# Fitting a helical minibinder to a dinitrogenase cofactor biosynthesis domain

A surface that mixes charges, oily side chains and backbone polar groups poses a chemical problem: a binder must cover the oily parts without leaving the polar ones short of partners. The site studied here, spread over a helix, a strand and neighbouring loops, was such a surface. It belonged to a dinitrogenase iron-molybdenum cofactor biosynthesis domain-containing protein from Eubacteriales. All structures and binding effects described here were computed predictions, not measurements.

Target sequence: MRIAVPSHNGDIYKSCANSRQFMIFEVEDERVVSIEKRYSFIKKPEAVADLLYEYNVSVLICNDIGSRTRKAIRDHHIELIPGVIGEVNDAVIRYLSGERIGVPEYMYTCFNDEN

Starting minibinder, 94 residues: SKKEELKEYKKFGKEFLKSKKELKKVAKELAVSNPLSALTLLHIFAIFEEGLKNDDEDEDEVDEDLFEAMKFAFEEAQKLMKKYPKIKEIVGLN

Folding the sequences together gives this model.
């Protein structure tokens, strides 16, 4: 499986749709087997979701995410874990350990259809 | 040095973008059979366009995120040209 995290200098970037970089973790048997950086420079709400889908991402861990991007992620059946802050590696390790991370209210928080 | 590498990526990106119009047609054709390659090609354009905007440059320092993105775009463009001879031919006509 693959886990994607919008990132900047090893920290989770504040805005999913505006992130230039994603760290993508290849996970086998609950272990990280590789980490790759991928880049997203098309400034459209759906572009991030389309890119992650084509990279076979199954889980997106992020902080803020706008309603358009959230819908696009859901339409691709990518598991969304929003409202996560801090270091990328830490968040992935905690997720893989079975810890509940993030802020579930962000799944339903409307940042008003502007994004 | 990173400055010398960035100059190389910018030079390549400038040449690559000369063919953007024709390469967009290729991306449209690829979108059906290889959507990842099509999306990658479109992101390569966006990355090179961003890296070439700086007329006054980032002068004192190399923006590390932009440098890594430009390197990524350069490497992915080379892979696409190898995988799709049509892309290589289009770029080589400039």
């Amino acid at each position: 499986m693959r886990i994607a995290v919008p990132s900047h200098n090893g920290d989770i970037y504040k805005s999913c749709a505006n992130s230039r970089q994603f760290m993508i973790f290849e996970v086998e048997d609950e272990r990280v087997v590789s980490i790759e950086k991928r880049y997203s420079f098309i400034k459209k709400p759906e572009a991030v979701a389309d890119l992650l889908y084509e990279y076979n991402v199954s889980v997106l861990i992020c902080n803020d995410i706008g309603s358009r991007t959230r819908k696009a992620i859901r339409d691709h059946h990518i598991e969304l874990i929003p409202g996560v802050i801090g270091e990328v590696n830490d968040a992935v390790i905690r997720y893989l350990s079975g810890e509940r991370i993030g802020v579930p209210e962000y799944m339903y928080t409307c940042f008003n259809d502007e994004n | 040095s990173k400055k010398e590498e960035l100059k190389e990526y910018k030079k390549f990106g400038k040449e690559f973008l000369k063919s953007k119009k024709e390469l967009k047609k290729v991306a449209k054709e690829l979108a059906v059979s290889n959507p990842l390659s099509a999306l990658t090609l479109l992101h390569i354009f966006a990355i090179f366009e961003e890296g070439l905007k700086n007329d006054d440059e980032d002068e004192d320092e190399v923006d590390e995120d932009l440098f890594e993105a430009m390197k990524f775009a350069f490497e992915e463009a080379q892979k696409l040209m190898k995988k799709y001879p049509k892309i290589k031919e289009i770029v080589g006509l400039n």

On the binder's second helix, Pro35, Leu36 and Leu39 lay against the target's helix around Glu54, while His43, Ala46, Ile47 and Glu50 met the target's loop around Phe41. On the binder's third helix, Asp65 reached target His8, and Glu68, Ala69 and Phe72 rested on target Tyr39. Each mutant was made from, and compared with, the best design so far, called the incumbent.

## Isoleucine in place of Leu39

With isoleucine at binder position 39, the mutant was predicted to bind more weakly. Leucine had touched target Glu54, but the mutant could not be placed reliably. Isoleucine branches closer to the backbone, which may have fitted this helical position less well.

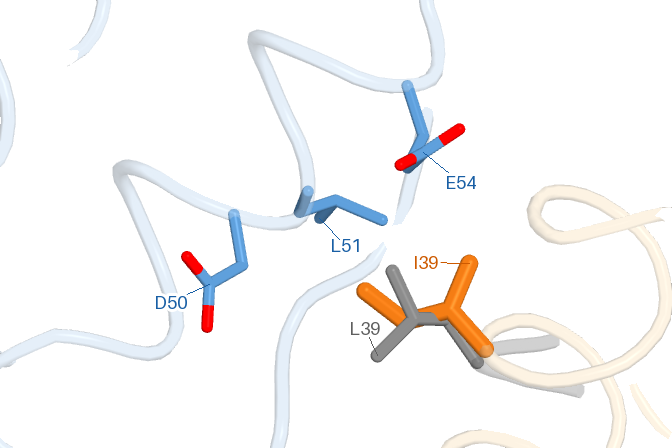
Isoleucine in place of binder Leu39 near target Asp50, Leu51 and Glu54, with the old side chain gray, the new one orange and target residues blue. Throughout, dashed lines are the polar contacts of just the one model drawn; the description keeps to bonds found in a majority of the models.

## Methionine in place of Leu36

Methionine at binder position 36 came out behind in the prediction. Leucine had leaned on target Glu54 and Tyr55; the mutant's position on the target was uncertain. Methionine is also hydrophobic, so its longer, more flexible shape was the likelier problem.

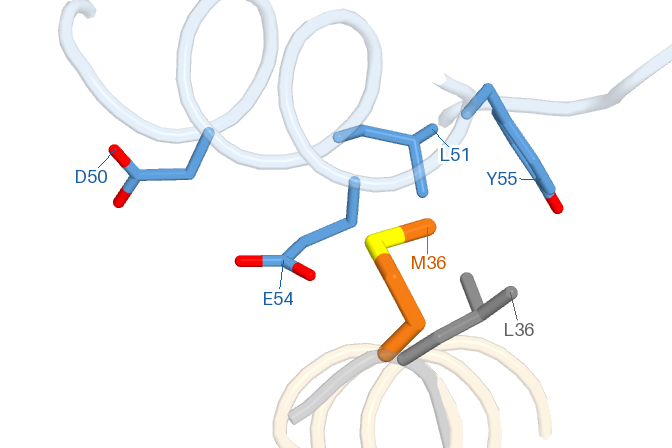
Methionine in place of Leu36, overlaid on the earlier pose, with target Asp50, Leu51, Glu54 and Tyr55.

## Methionine in place of Phe72

The modelled interaction got weaker with methionine at binder position 72. Phenylalanine had covered Arg38 and Tyr39 on the target's strand, and without it no dependable binding arrangement emerged. A flexible chain probably imitated the flat ring poorly.

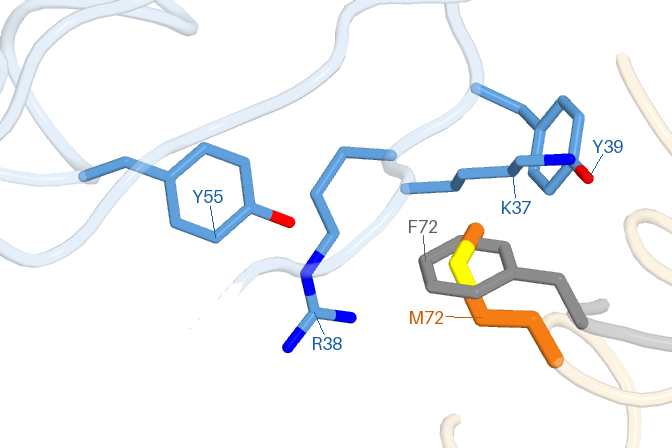
Methionine in place of Phe72, with target Lys37, Arg38, Tyr39 and Tyr55.

## Phenylalanine in place of Leu36

Phenylalanine at binder position 36 made a poorer predicted binder. Leucine's contacts with target Glu54 and Tyr55 gave way to an uncertain pose. Taken with methionine, this suggested that a larger hydrophobic group was no substitute for leucine's compact branch.

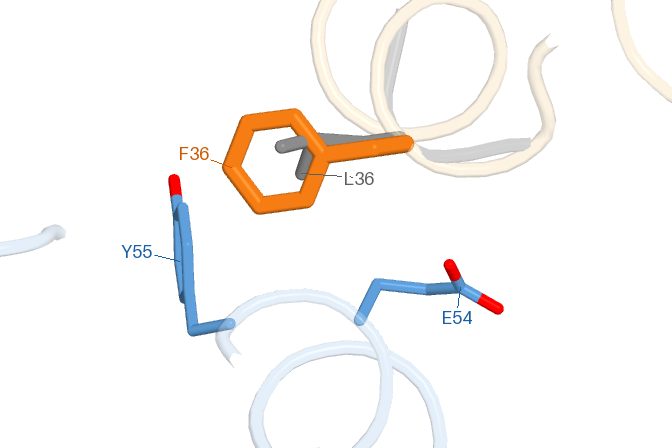
Phenylalanine in place of Leu36, overlaid on the earlier pose, with target Glu54 and Tyr55.

## Arginine in place of Leu39

Arginine at binder position 39 was expected to hurt binding. It might have paired with target Glu54, which leucine had touched, but the complex was too uncertain to show that. As with isoleucine, the loss of leucine's particular shape may have mattered.

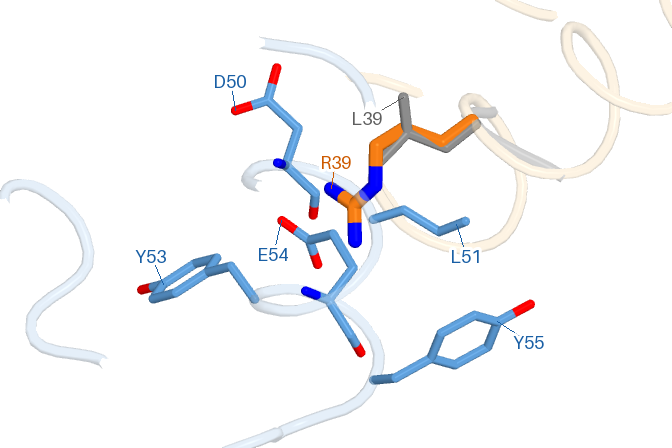
Arginine in place of Leu39, overlaid on the earlier pose, with target Asp50, Leu51, Tyr53, Glu54 and Tyr55.

## Lysine in place of Pro35

The mutant with lysine at binder position 35 was predicted to bind more tightly and became the incumbent. Lysine touched target Glu54, as proline had, and binder Leu39 gained a contact with target Leu51. No salt bridge appeared at this stage, but a positive charge plausibly suited the acidic Asp50 and Glu54 of the target's helix.

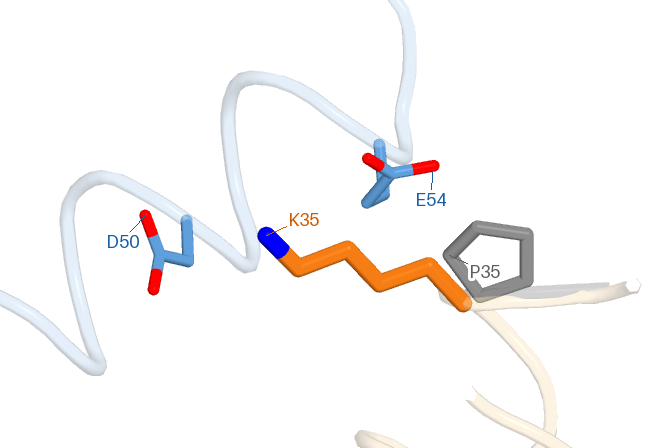
Lysine in place of Pro35, with target Asp50 and Glu54.

## Isoleucine in place of Phe72

Isoleucine at binder position 72 came out far behind the new incumbent in the prediction. The ring's contacts with target Arg38 and Tyr39 had no trustworthy replacement. Isoleucine is strongly hydrophobic, but presumably lacked the broad face needed to cover them.

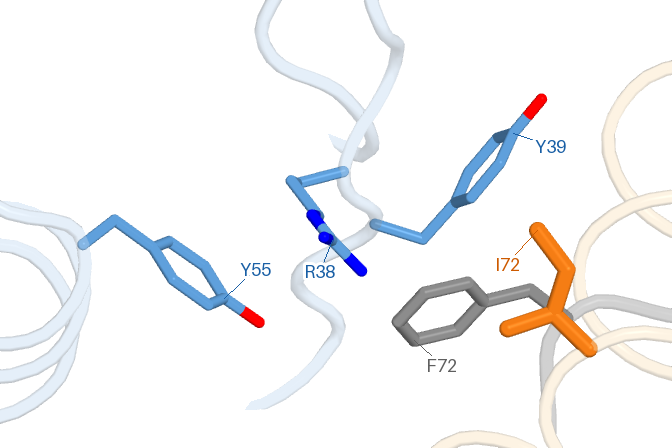
Isoleucine in place of Phe72, with target Arg38, Tyr39 and Tyr55.

## Glutamate in place of Ala46

With glutamate at binder position 46, the modelled interaction got much weaker. Alanine's methyl group had sat against target Phe41, whereas the mutant found no convincing placement. A longer, charged side chain may have crowded the ring or been shielded from water without a partner.

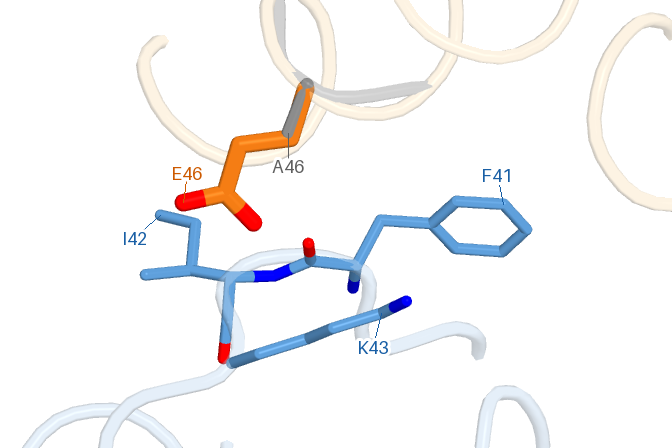
Glutamate in place of Ala46, overlaid on the earlier pose, with target Phe41, Ile42 and Lys43.

## Leucine in place of Lys35

Leucine at binder position 35 made a much poorer predicted binder. Lysine had lain along target Glu54, and leucine left the pose in doubt. Since lysine had now outdone both proline and leucine, its advantage probably involved its charge, beyond simply replacing a proline in a helix.

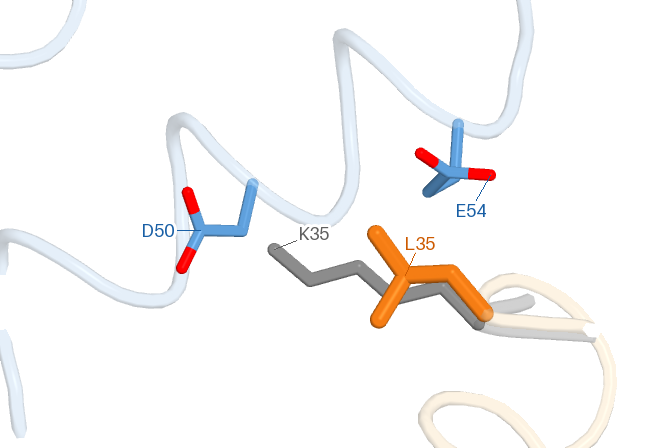
Leucine in place of Lys35, with target Asp50 and Glu54.

## Methionine in place of Leu36, alongside Lys35

Retried next to Lys35, methionine at binder position 36 was predicted to bind much more weakly than the incumbent. Again, nothing dependable replaced leucine's contacts with target Glu54 and Tyr55. The neighbouring change had not made methionine acceptable.

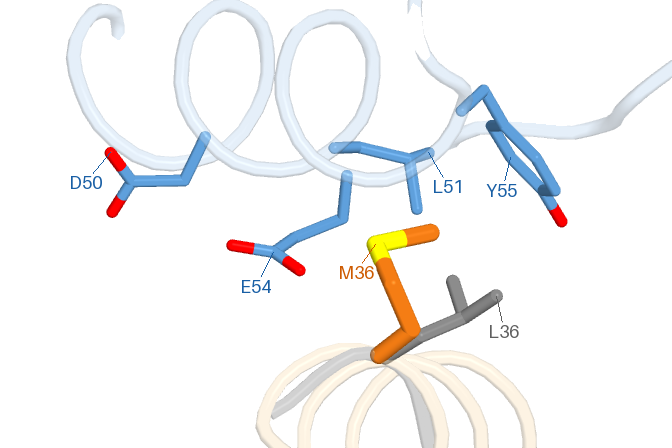
Methionine in place of Leu36, overlaid on the earlier pose, with target Asp50, Leu51, Glu54 and Tyr55.

## Lysine in place of Phe72

Lysine at binder position 72 was expected to hurt binding badly. Where the ring had met target Arg38 and Tyr39, no reliable contacts could be assigned. Besides giving up aromatic surface, the change may have set a positive charge against target Lys37 and Arg38.

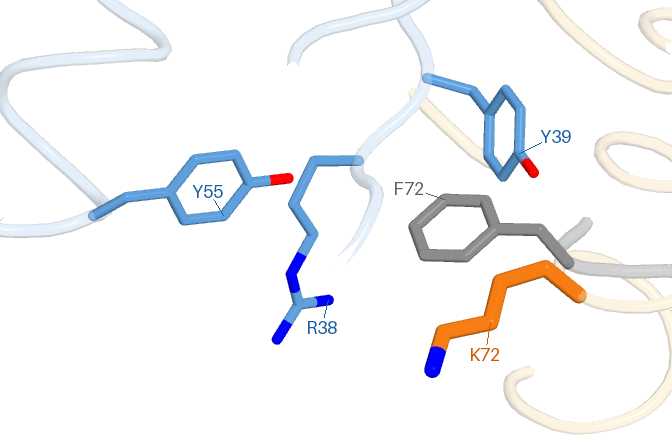
Lysine in place of Phe72, with target Arg38, Tyr39 and Tyr55.

## Proline in place of Asp65

The prediction put proline at binder position 65 far behind. Aspartate had hydrogen-bonded to His8 in a target loop, and the mutant had no well-defined pose. Proline's side chain cannot make that bond and may also have distorted the binder's third helix; this mutant could not separate those effects.

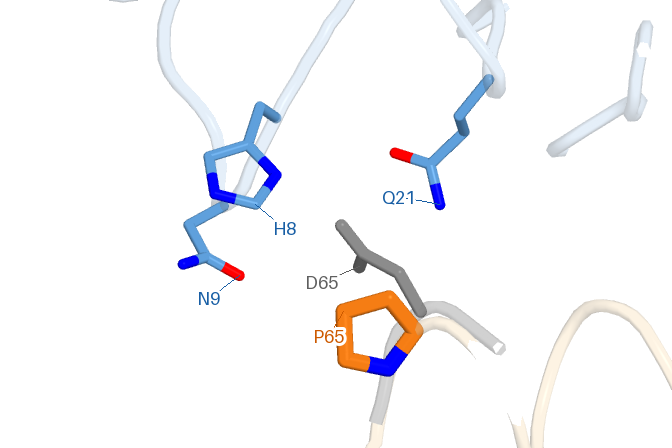
Proline in place of Asp65, overlaid on the earlier pose, with target His8, Asn9 and Gln21.

## Serine in place of Phe72

Serine at binder position 72 gave a far weaker modelled interaction. The complex could not be modelled with confidence, and so small a polar group would probably have left bare the parts of target Arg38 and Tyr39 that phenylalanine had covered.

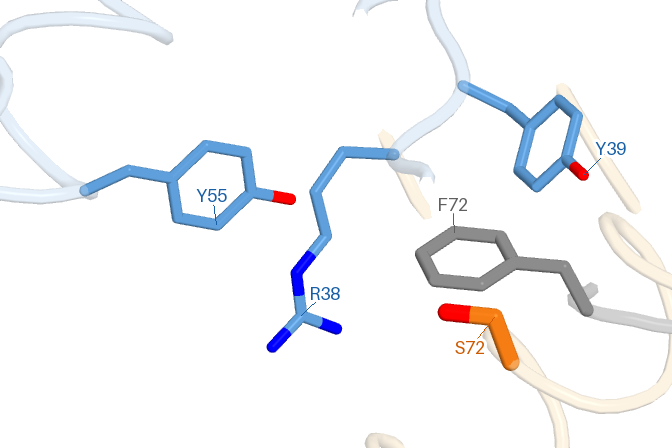
Serine in place of Phe72, with target Arg38, Tyr39 and Tyr55.

## Glutamate in place of Ala69

Glutamate at binder position 69 came out ahead in the prediction and joined Lys35 in the incumbent. It kept alanine's contacts with target Tyr39 and Phe41 and added a salt bridge to target Arg20. Elsewhere, binder His43 gained side-by-side contact with target Phe41, while binder Leu39 left target Leu51 and binder Glu68 left target Tyr39. Glutamate probably suited the spot because its carbon stem could lie on the rings while its acidic tip approached a positive charge.

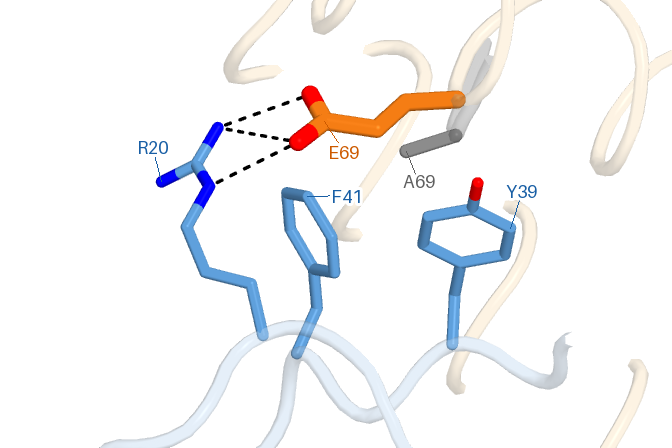
Glutamate in place of Ala69, with target Arg20, Tyr39 and Phe41.

## Alanine in place of Phe72

Trimming binder position 72 to alanine produced a far poorer predicted binder. The ring that had rested on target Arg38 and Tyr39 was gone, and the pose became unreliable. Because alanine adds neither charge nor bulk and suits helices, this pointed most directly to the value of the ring itself.

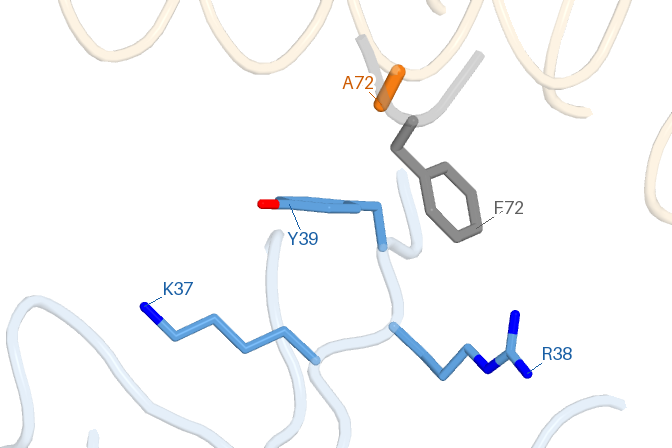
Alanine in place of Phe72, with target Lys37, Arg38 and Tyr39.

## Glutamate in place of Phe72

With glutamate at binder position 72, binding was predicted to be much weaker. An acid might have paired with target Arg38, but no credible arrangement emerged. Neither sign of charge, it seemed, could make up for losing the ring's contact with that arginine and target Tyr39.

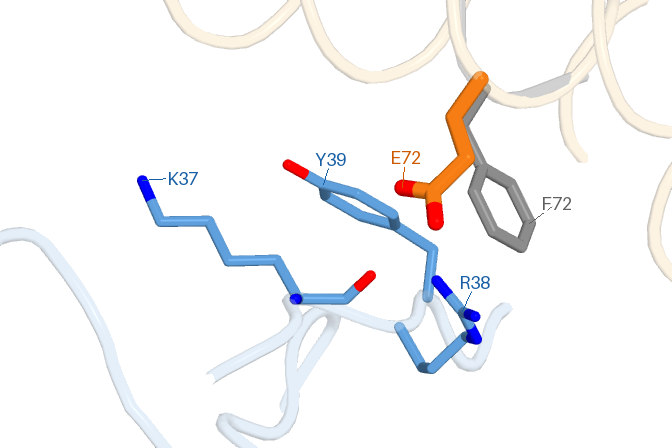
Glutamate in place of Phe72, overlaid on the earlier pose, with target Lys37, Arg38 and Tyr39.

## Aspartate in place of His43

The modelled interaction weakened sharply with aspartate at binder position 43. Histidine had touched target Ser40, Phe41, Ile42 and Leu51 and hydrogen-bonded to the Phe41 backbone. Aspartate only grazed Phe41. A carboxylate is costly to remove from water and cannot donate a hydrogen bond, and either property could have counted against it.

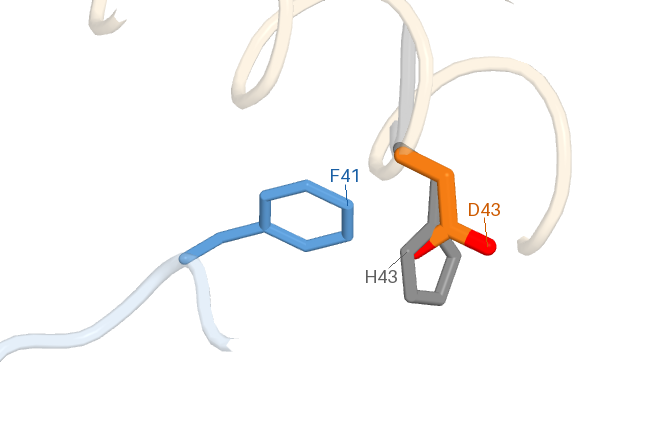
Aspartate in place of His43, with the earlier binder overlaid on the new pose and target Phe41 drawn.

## Asparagine in place of His43

With asparagine at binder position 43, the mutant was predicted to bind far more tightly, and it became the incumbent. Asparagine gave up histidine's contacts with target Ser40 and Leu51 but still touched Ile42, and it hydrogen-bonded to the target backbone at both Tyr39 and Phe41. Binder Lys35 reached target Asp50 and binder Leu39 regained target Leu51, although a salt bridge between binder Glu68 and target Lys37 was lost.

Asparagine and aspartate are almost the same shape, so smaller size alone could not explain the gain. The likely advantage was the neutral amide, which can both donate and accept hydrogen bonds.

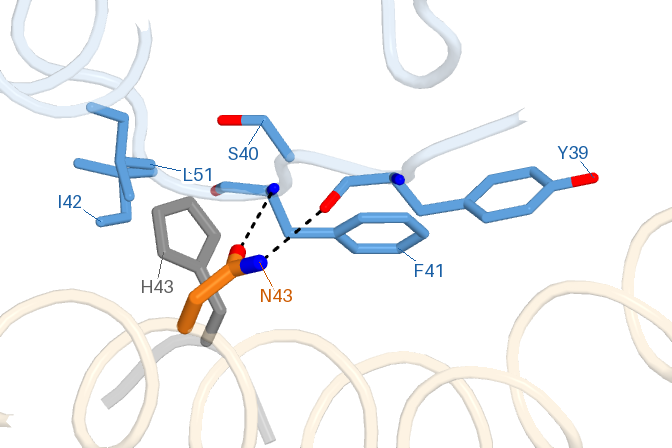
Asparagine in place of His43, with target Tyr39, Ser40, Phe41, Ile42 and Leu51.

## Arginine in place of Glu69

Arginine at binder position 69 fell behind in the prediction, so glutamate stayed. Both touched target Tyr39 and Phe41, but the mutant lost the hydrogen bond from binder Asp65 to target His8. Glutamate's earlier salt bridge to target Arg20 was already absent from the incumbent, so its loss was not the cause. Repulsion between the new arginine and Arg20 may still have contributed.

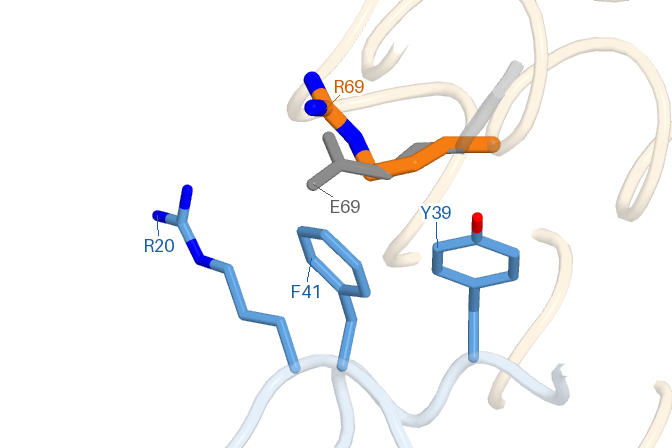
Arginine in place of Glu69, with target Arg20, Tyr39 and Phe41.

## The resulting design

The best design carried lysine in place of Pro35, glutamate in place of Ala69 and asparagine in place of His43. It was predicted to bind far more tightly than the starting design, with a confidently modelled interface.

Final sequence: SKKEELKEYKKFGKEFLKSKKELKKVAKELAVSNKLSALTLLNIFAIFEEGLKNDDEDEDEVDEDLFEEMKFAFEEAQKLMKKYPKIKEIVGLN

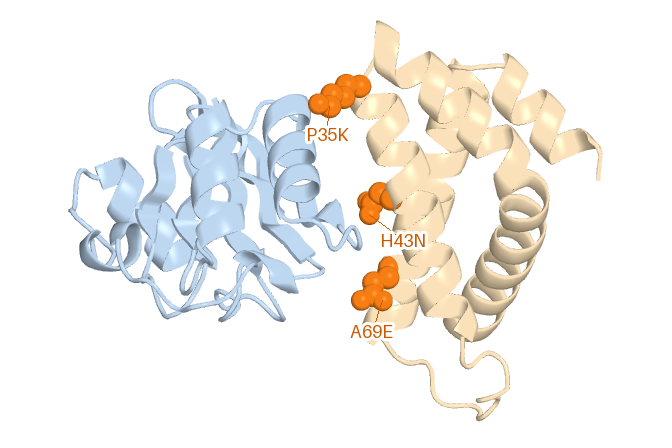
The whole final complex, with the target pale blue, the binder pale orange and the changed side chains as orange spheres.

## What this target wanted from a binder

At the centre of the site, the predictions favored a small, neutral amide at binder position 43, bonded to the backbone of target Tyr39 and Phe41. They also favored keeping the aromatic Phe72 over target Arg38 and Tyr39, the leucines at binder positions 36 and 39 against the target's helix, and the small Ala46 beside target Phe41.

Around these contacts, the predictions favored complementary charges: binder Lys35, which ended in a salt bridge with target Asp50, and binder Glu69 near target Arg20. Binder Asp65 held its hydrogen bond to target His8. The final model also paired binder Glu50 with target Arg20 and Glu76 with target Arg38, and set binder Ile47 on target Phe41, though these positions were never varied.

The changes to avoid, by the same predictions, were an acid at binder position 43 or 46, leucine at 35, proline at 65, arginine at 39 or 69, and the loss of the ring at 72. Even hydrophobic replacements for the leucines at 36 and 39 fared worse, suggesting that shape mattered there as well as oiliness.